The target was Migration and invasion enhancer 1, from Pancrustacea: MTKVDVEYCGVCNYKRKCQELAQTVKSLCPDIDVHCHQGRRGSFEVTINDTLVHSKLQSMAFPDFQDVAQTVKDVDDGKKSPTSVSQQPITDCNLM

The starting binder was a nanobody, numbered sequentially along its chain: QVQLVESGGGSVQAGGSLRLSCAASGVTSSILFMGWFRQAPGKQREFVAAILVSDGRPYYADSVKGRFTITRDNAKNTMYLQMDSLKPEDTAVYYCNAEDDDDDDYYENYWGQGTQVTVSS

The predicted pose of the binder on its target:
Amino acid sequence: MTKVDVEYCGVCNYKRKCQELAQTVKSLCPDIDVHCHQGRRGSFEVTINDTLVHSKLQSMAFPDFQDVAQTVKDVDDGKKSPTSVSQQPITDCNLM
Amino acid sequence: QVQLVESGGGSVQAGGSLRLSCAASGVTSSILFMGWFRQAPGKQREFVAAILVSDGRPYYADSVKGRFTITRDNAKNTMYLQMDSLKPEDTAVYYCNAEDDDDDDYYENYWGQGTQVTVSS
């Protein structure tokens, strides 16, 4: 069973981002739950089968949620091992 | 509203040093990170260094670890980036940044105008 875990900053409103990631993963992989856990300040650290595929503390960016979901699907289908995912672009656009 | 103003950019030969400054106003307790990003022509903006505001812990991109040092003078509301052992690949516009965590969007980021750093071989 493919395991997806996220360590997130609980005091930083990152819980909503983890819930959004979980919904994105479920849309492609209905039987896969994302386990969101409070952890270090500033964190948003995604692991698939205990392999770190994204770190906000290292990149200062959130992961591309669709790429996470596709990576989870490919791993669950046995097509590949967990690998680093794309990050969201760092732009000067306002986020709404 | 956070306002950020960079200074200290310029031209230097490879192996040289520069120090960037970022004067900040309007910083509140909701600001999570303050730091620096850079963008070279034709490339995406990339992370350089940041301080976690709550405890002062620094974080660095792998490409600058050991060469760049980020510090913050809380009394002056000024953040500094000391850049040593500069390489031509460090040439970019450097932007001061603050990440706000008081909203539920992906980023709530404030940016300065940018300061050019040019490193010649």
């Amino acid at each position: 069973m493919t395991k997806v875990d996220v360590e997130y900053c609980g005091v930083c409103n990152y819980k909503r981002k983890c819930q959004e990631l979980a919904q994105t993963v479920k849309s492609l992989c209905p039987d896969i739950d994302v386990h969101c856990h409070q952890g270090r300040r500033g964190s948003f650290e995604v692991t698939i089968n205990d392999t770190l595929v994204h770190s906000k503390l290292q990149s200062m960016a959130f992961p591309d949620f669709q790429d996470v979901a596709q990576t989870v699907k490919d791993v669950d289908d046995g097509k590949k091992s967990p690998t680093s995912v794309s990050q969201q672009p760092i732009t000067d656009c306002n986020l709404m | 509203q956070v306002q950020l103003v960079e200074s200290g950019g310029g031209s230097v030969q490879a192996g040289g040093s520069l120090r960037l400054s970022c004067a900040a106003s309007g910083v509140t307790s909701s600001i999570l990170f303050m730091g620096w990003f850079r963008q070279a022509p034709g490339k995406q903006r990339e992370f350089v260094a940041a301080i976690l505001v709550s405890d002062g812990r620094p974080y660095y991109a792998d490409s600058v670890k050991g060469r760049f040092t980020i510090t913050r003078d809380n009394a002056k509301n000024t953040m500094y980036l000391q850049m040593d052992s500069l390489k031509p690949e460090d040439t970019a516009v450097y932007y001061c940044n603050a990440e706000d965590d008081d909203d539920d969007d992906y980023y709530e980021n404030y940016w300065g105008q940018g300061t050019q750093v040019t490193v010649s071989s």

All structures and outcomes were computed rather than measured, so every statement about binding is a prediction drawn from a modelled interface.

## Candidate 1

The substitution p.Leu52Phe ranked far worse than the starting design. Leu52, in the binder's CDR2, had rested against target Arg41, but with phenylalanine there the complex could not be modelled with confidence. A rigid aromatic ring may have needed more room than this site offered. The starting design remained the current lead.

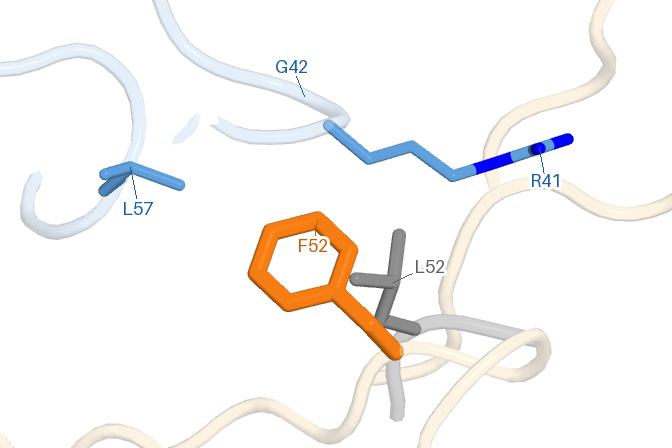
Close-up of p.Leu52Phe with target Arg41, Gly42 and Leu57, showing the old side chain in gray, the new one in orange and the target's residues in blue. The close-ups each come from a single predicted structure, whose polar contacts are dashed; the description keeps to bonds found in a majority of the models.

## Candidate 2

The pair p.Phe33Lys/p.Asp104Thr ranked far worse and was dropped. Phe33 in CDR1 had lain against target Gly42 and Met60, while Asp104 in CDR3 had no consistent contact. No reliable binding position emerged. Placing a charge against a largely nonpolar patch was a plausible cause, although the two substitutions were not separated.

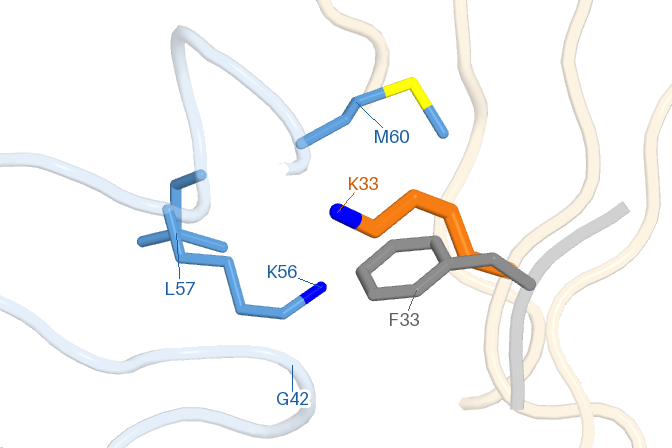
Close-up of p.Phe33Lys with target Gly42, Lys56, Leu57 and Met60.

## Candidate 3

On its own, p.Phe33Tyr ranked far worse than the current lead. Tyrosine kept the ring that had touched target Gly42 and Met60 and added only a hydroxyl, yet the binder's placement became uncertain. This suggested a snug site with little tolerance for a longer ring system or a polar tip. The lead kept phenylalanine.

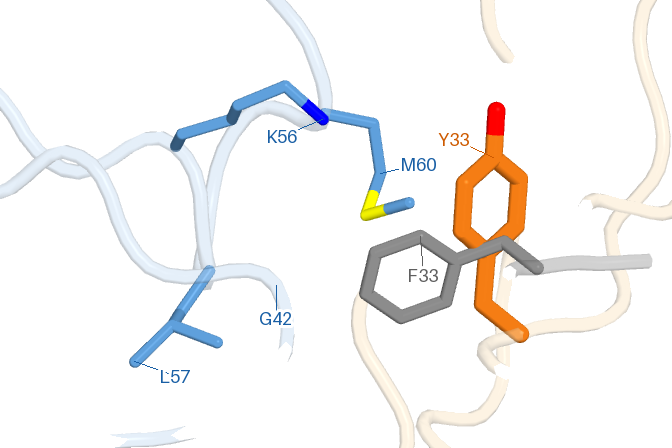
Close-up of p.Phe33Tyr with target Gly42, Lys56, Leu57 and Met60.

## Candidate 4

With p.Asp101Thr, the design ranked better and became the current lead. This CDR3 position touched target Cys12 both before and after. A neutral side chain with a methyl group may have suited the cysteine better than a carboxylate, which is costly to shield from water. The gain came even though framework Trp111 lost its hydrogen bond to the backbone of target Thr91.

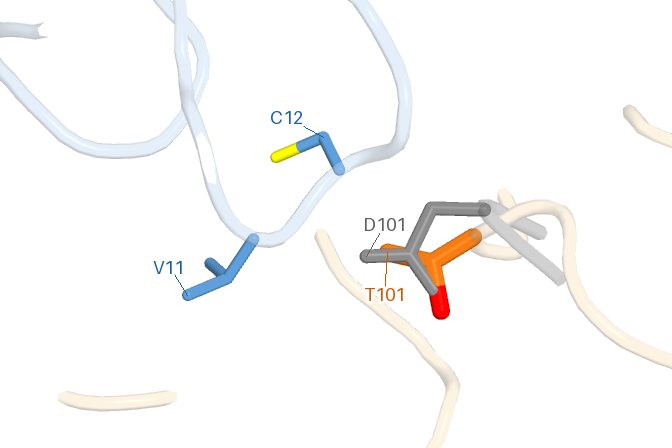
Close-up of p.Asp101Thr with target Val11 and Cys12.

## Candidate 5

The substitution p.Glu108Tyr ranked about level with the current lead and was not adopted. Neither glutamate nor tyrosine at this CDR3 position held a steady contact with the target, consistent with a side chain that contributed little to the interface in this design.

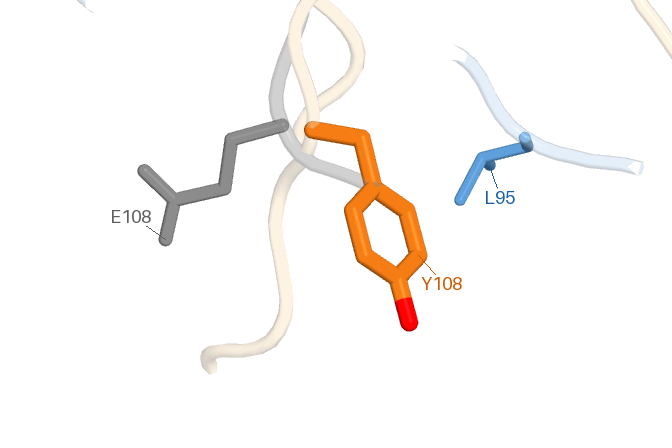
Close-up of p.Glu108Tyr with target Leu95.

## Candidate 6

Combining p.Tyr59Ile/p.Asp102Tyr gave a candidate that ranked far worse. Tyr59 in CDR2 had covered target Leu57 and Met60, whereas Asp102 in CDR3 had only grazed target Cys12 and Asn13. The variant yielded no dependable complex and was discarded. Losing a broad ring over hydrophobic residues could have accounted for this, but so could the added bulk at position 102.

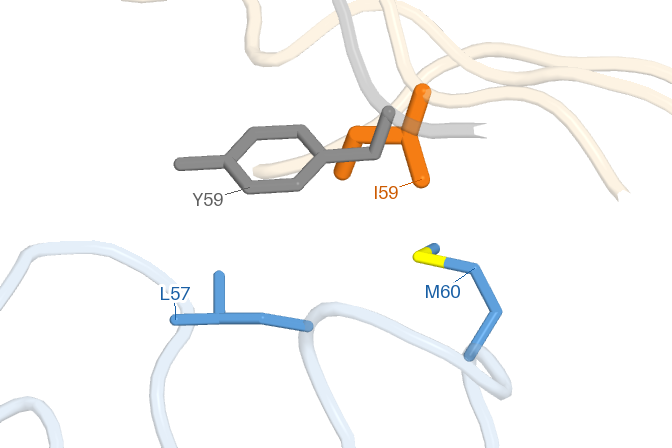
Close-up of p.Tyr59Ile with target Leu57 and Met60.

## Candidate 7

The double substitution p.Asn109Gly/p.Tyr110Arg ranked far worse, leaving the lead unchanged. Neither original residue, near the end of CDR3, had touched the target consistently, so lost contacts did not explain why the modelled complex became unreliable. Glycine's flexibility or arginine's charge may have disturbed the shape of the loop.

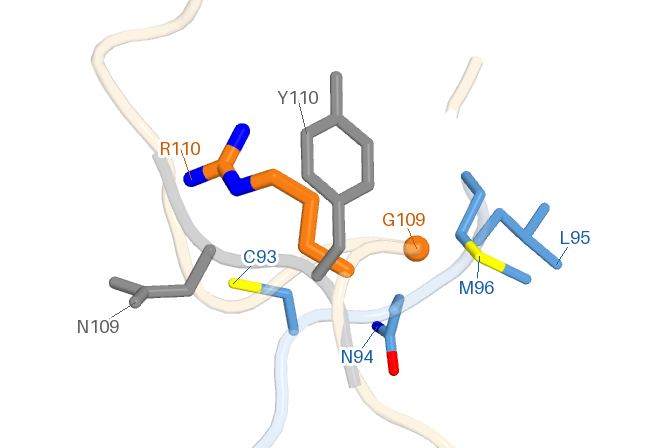
Close-up of p.Asn109Gly/p.Tyr110Arg laid onto the earlier design's pose, with target Cys93, Asn94, Leu95 and Met96.

## Candidate 8

The candidate carrying p.Ala50Trp/p.Asn109Tyr ranked far worse and was set aside. Ala50 in CDR2 had sat against target Met60, and Asn109 had no regular partner on the target. The new binder could not be placed with confidence. Tryptophan may have overfilled the space beside the methionine, though the change at 109 could also have been responsible.

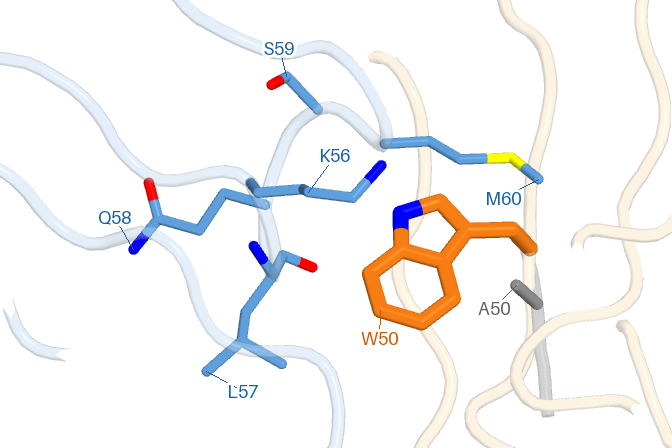
Close-up of p.Ala50Trp with target Lys56, Leu57, Gln58, Ser59 and Met60.

## Candidate 9

Tried again, now alongside the lead's Thr101, p.Phe33Tyr once more ranked far worse. The phenylalanine's contacts with target Gly42 and Met60 again gave way to an uncertain arrangement. Seeing this in two backgrounds strengthened the inference that the site did not accommodate the hydroxyl, and Phe33 stayed.

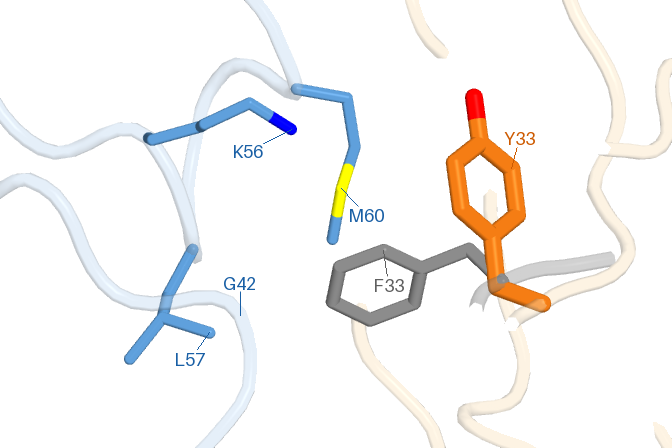
Close-up of p.Phe33Tyr laid onto the earlier design's pose, with target Gly42, Lys56, Leu57 and Met60.

## Candidate 10

The substitutions p.Phe33Leu/p.Tyr110Asn together ranked far worse and were not kept. No trustworthy complex was obtained. Leucine preserved the nonpolar character of position 33, but its shorter, branched shape may have fitted poorly between target Gly42 and Met60. Tyr110 had made no steady contact, yet a structural effect of replacing it could not be excluded.

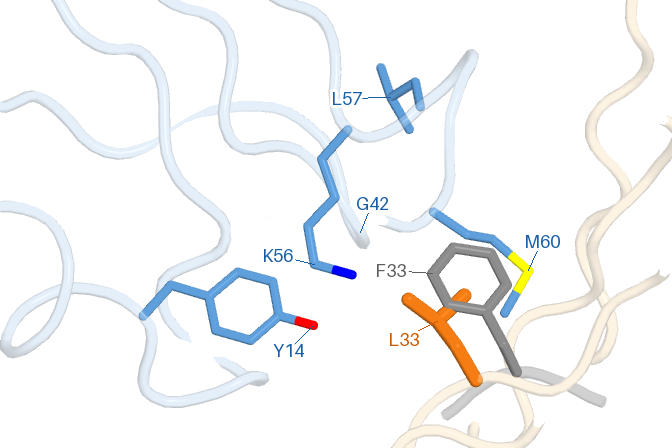
Close-up of p.Phe33Leu with target Tyr14, Gly42, Lys56, Leu57 and Met60.

## Candidate 11

With p.Ala50Glu/p.Asn109Lys, the design ranked far worse, and the current lead stood. Glutamate introduced a charge where alanine had met target Met60, probably a poor match for that hydrophobic side chain, and the binder found no convincing position. Because Asn109, which lacked a stable contact, had also changed, the cause remained ambiguous.

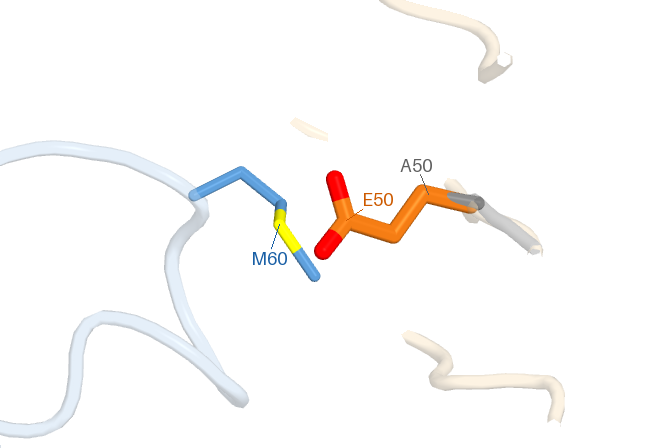
Close-up of p.Ala50Glu laid onto the earlier design's pose, with target Met60.

## Candidate 12

The CDR3 pair p.Tyr107Leu/p.Asn109Thr ranked far worse and was discarded. Tyr107 had only brushed target Met96, and Asn109 had no lasting contact, so the contacts gave little reason for the loss of a credible complex. Every candidate that replaced Asn109 had fared this way, hinting at a role in loop shape, but each had carried a second substitution.

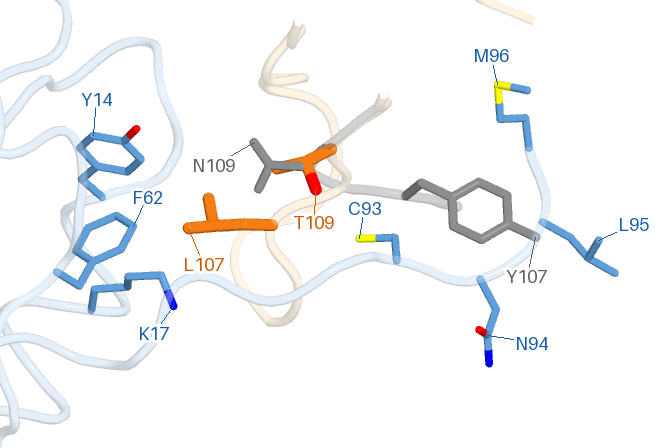
Close-up of p.Tyr107Leu/p.Asn109Thr laid onto the earlier design's pose, with target Tyr14, Lys17, Phe62, Cys93, Asn94, Leu95 and Met96.

## Candidate 13

The combination p.Arg57Thr/p.Glu108Tyr ranked better, and both substitutions entered the current lead. The binder's position 57, in CDR2, had no steady contact as arginine or threonine, while Tyr108 now lightly touched target Asn94 and Leu95. Since p.Glu108Tyr alone had made no clear difference, the gain seemed to require Thr57, by itself or with the tyrosine. Removing a positive charge near a target surface rich in basic residues may have helped, but the contacts did not settle this.

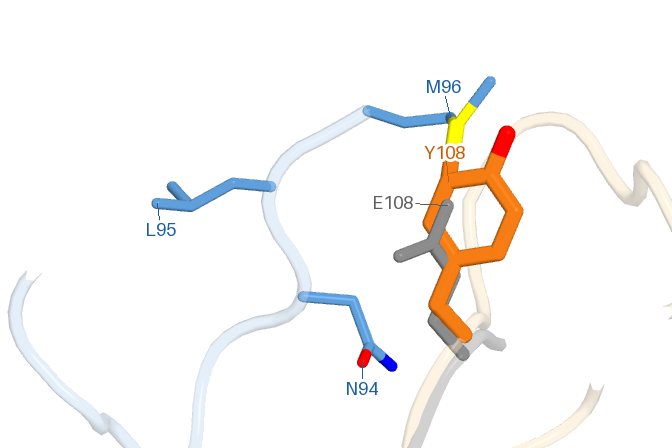
Close-up of p.Glu108Tyr with target Asn94, Leu95 and Met96.

## Candidate 14

The single substitution p.Phe33Met ranked better and was carried forward. Where phenylalanine had touched target Gly42 and Met60, methionine touched target Leu57 and Met60. Its flexible, unbranched, nonpolar chain may have adapted to this site in a way that tyrosine, leucine and charged lysine could not.

Other contacts moved too. The backbone of binder Asp104 gained a hydrogen bond to target Arg16, and binder Asp105 formed a backbone-to-backbone bond with target Met96. Binder Tyr59 exchanged target Met60 for Gln58, and binder Trp111 lost contact with target Asp92.

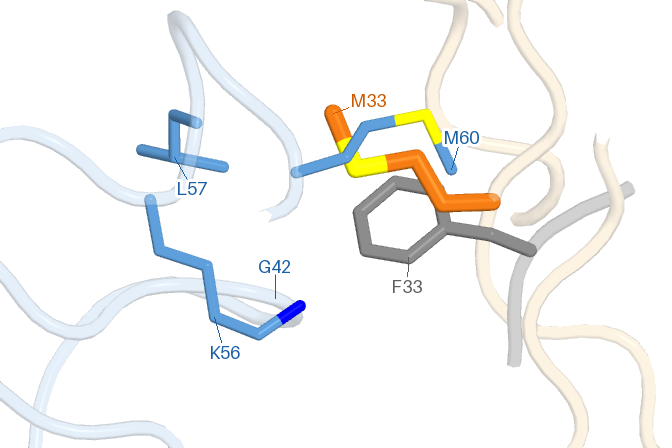
Close-up of p.Phe33Met with target Gly42, Lys56, Leu57 and Met60.

## Candidate 15

Despite being only a swap of isomers, p.Leu32Ile ranked far worse. In the current lead, Leu32 of CDR1 reached target Cys12 and Gly42; isoleucine retained only the cysteine contact. Moving the branch closer to the backbone apparently spoiled the fit, suggesting that shape mattered here beyond hydrophobicity. Leucine was retained.

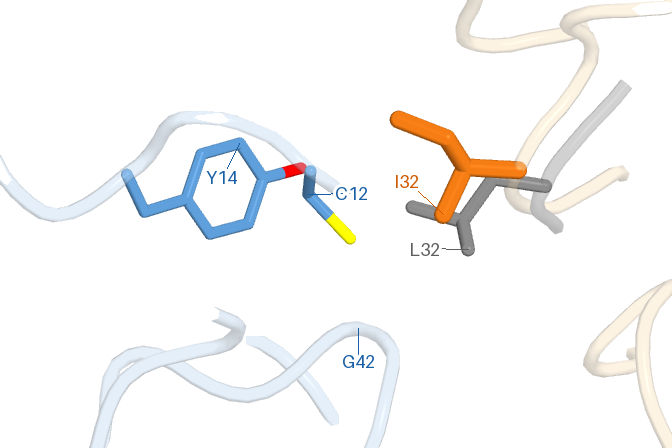
Close-up of p.Leu32Ile with target Cys12, Tyr14 and Gly42.

## Candidate 16

The pair p.Leu52Val/p.Asp104Arg ranked better and took over as the current lead. Valine only skimmed target Arg41 and Leu57, where leucine had sat firmly against Arg41. Arg104 kept the backbone hydrogen bond to target Arg16 and added one to target Asn13, although it brought its positive charge close to that of Arg16. Elsewhere, binder Met33 gained contact with target Gly42, and binder Tyr107 with target Tyr14.

A smaller residue at 52 may have let the loops settle, which would fit the earlier result with bulky phenylalanine. Neither substitution was tested alone, however, so neither could take the credit.

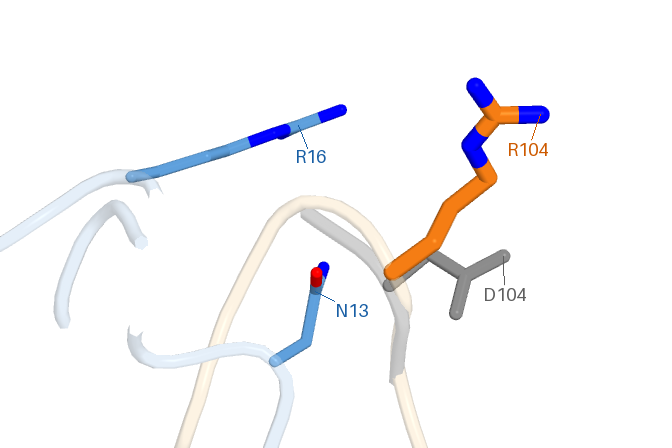
Close-up of p.Asp104Arg with target Asn13 and Arg16.

## Candidate 17

The substitution p.Tyr59Met ranked far worse and was not adopted. Binder Tyr59 had been lying against target Leu57 and Gln58, and without it the complex was no longer confidently predicted. Together with the earlier isoleucine candidate, this suggested that the site needed tyrosine's flat ring, or perhaps its hydroxyl, more than general nonpolar bulk.

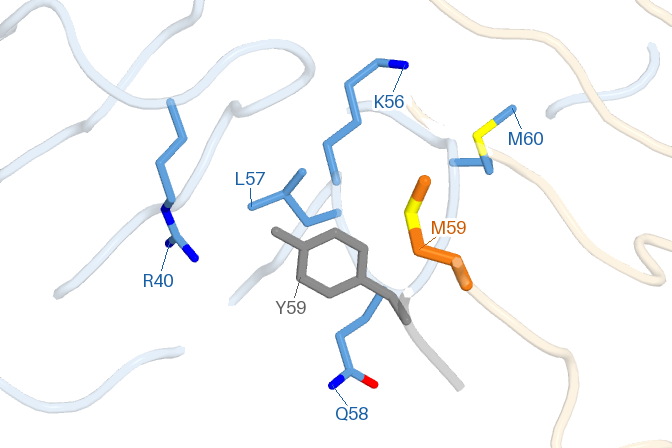
Close-up of p.Tyr59Met with target Arg40, Lys56, Leu57, Gln58 and Met60.

## Candidate 18

With p.Ala50Leu/p.Tyr106Leu, the design ranked better and became the current lead. Leu50 kept alanine's contact with target Met60 and extended to target Leu57. In CDR3, Tyr106 had rested on target Cys93, Asn94 and Leu95, whereas Leu106 held no steady contact.

The binder also shifted on the target. Its Leu32 left target Arg41 and Gly42 for Tyr14, its Met33 exchanged target Leu57 for Lys56, and its Val52 settled against target Arg41. A medium-sized nonpolar residue at 50 plausibly filled space that suited neither bulky tryptophan nor charged glutamate, but the paired substitution and the shift prevented a firm attribution.

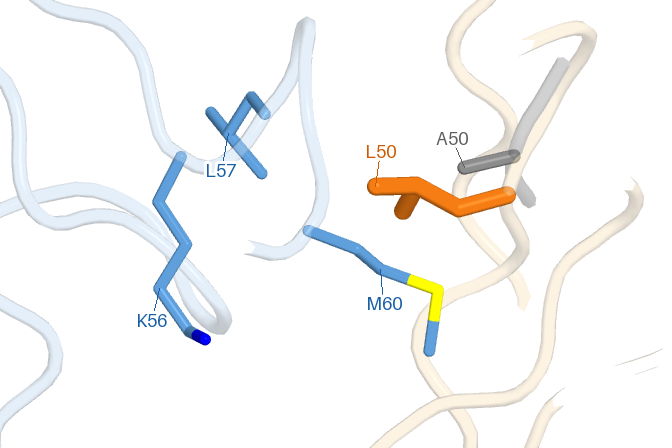
Close-up of p.Ala50Leu with target Lys56, Leu57 and Met60.

## Candidate 19

The candidate with p.Gly35Arg/p.Glu99Lys ranked far worse and was dropped. Gly35 in CDR1 had lain just within reach of target Met60. Glu99 in CDR3 had formed a hydrogen bond to target Tyr14 and a salt bridge with target Lys56. No reliable complex remained. Lysine at 99 would have turned attraction into repulsion, and arginine at 35 could have crowded the methionine; either might have sufficed.

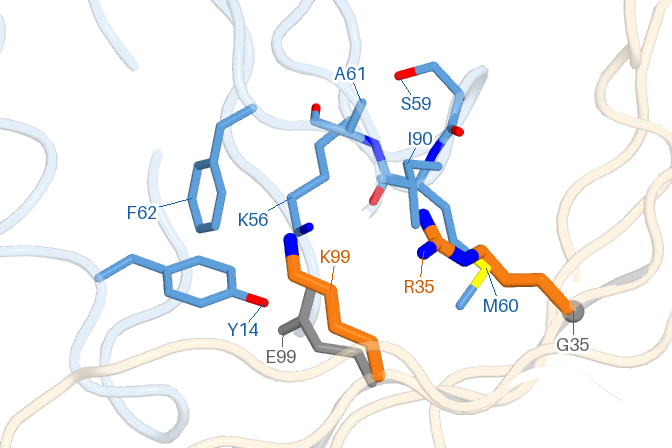
Close-up of p.Gly35Arg/p.Glu99Lys laid onto the earlier design's pose, with target Tyr14, Lys56, Ser59, Met60, Ala61, Phe62 and Ile90.

## The final design and what the predictions favored

Candidate 18 was the best overall, ranking far better than the starting design with a confidently predicted interface. It carried p.Phe33Met/p.Ala50Leu/p.Leu52Val/p.Arg57Thr/p.Asp101Thr/p.Asp104Arg/p.Tyr106Leu/p.Glu108Tyr.

Its sequence was: QVQLVESGGGSVQAGGSLRLSCAASGVTSSILMMGWFRQAPGKQREFVALIVVSDGTPYYADSVKGRFTITRDNAKNTMYLQMDSLKPEDTAVYYCNAEDTDDRDLYYNYWGQGTQVTVSS

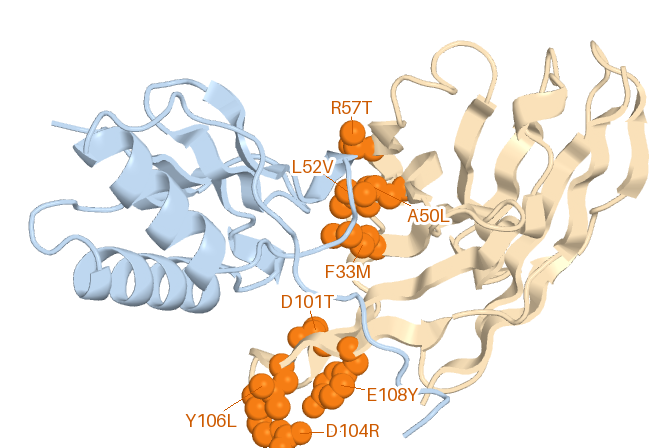
The whole final complex, with the target in pale blue, the binder in pale orange and the side chains that differ from the start as orange spheres.

The predictions favored a closely fitted nonpolar surface around target Leu57 and Met60. The binder supplied flexible methionine at 33, leucine at 50 and tyrosine at 59, supported by framework Phe37 against target Met60 and Ile90, and Phe47 against target Gln58 and Ser59. Nearby, leucine at 32 suited target Cys12 and Tyr14, and a compact aliphatic residue at 52 suited target Arg41.

Polar contacts bordered this core. Binder Glu99 paired with target Lys56 and Tyr14, arguing for an acidic side chain there, while binder Ser54 hydrogen-bonded to target Arg41 and the backbone of binder Tyr60 to target Gln58. Neutral threonine was preferred over aspartate at 101.

The far end of CDR3 also carried the final interface. Binder Tyr107 lay against target Tyr14, Lys17 and Phe62 and hydrogen-bonded to the backbone of target Cys12 and Asn13, while binder residues 108 to 111 ran along the target's stretch from Ile90 to Asn94. Tyr107, Asn109 and Tyr110 therefore looked worth keeping despite their sparse early contacts.

The clearest things to avoid were tyrosine at 33, isoleucine at 32, phenylalanine at 52 and methionine at 59. With less certainty, since the evidence came from paired substitutions, the predictions also disfavored charged or very bulky side chains facing target Met60, and a positive charge opposite target Lys56.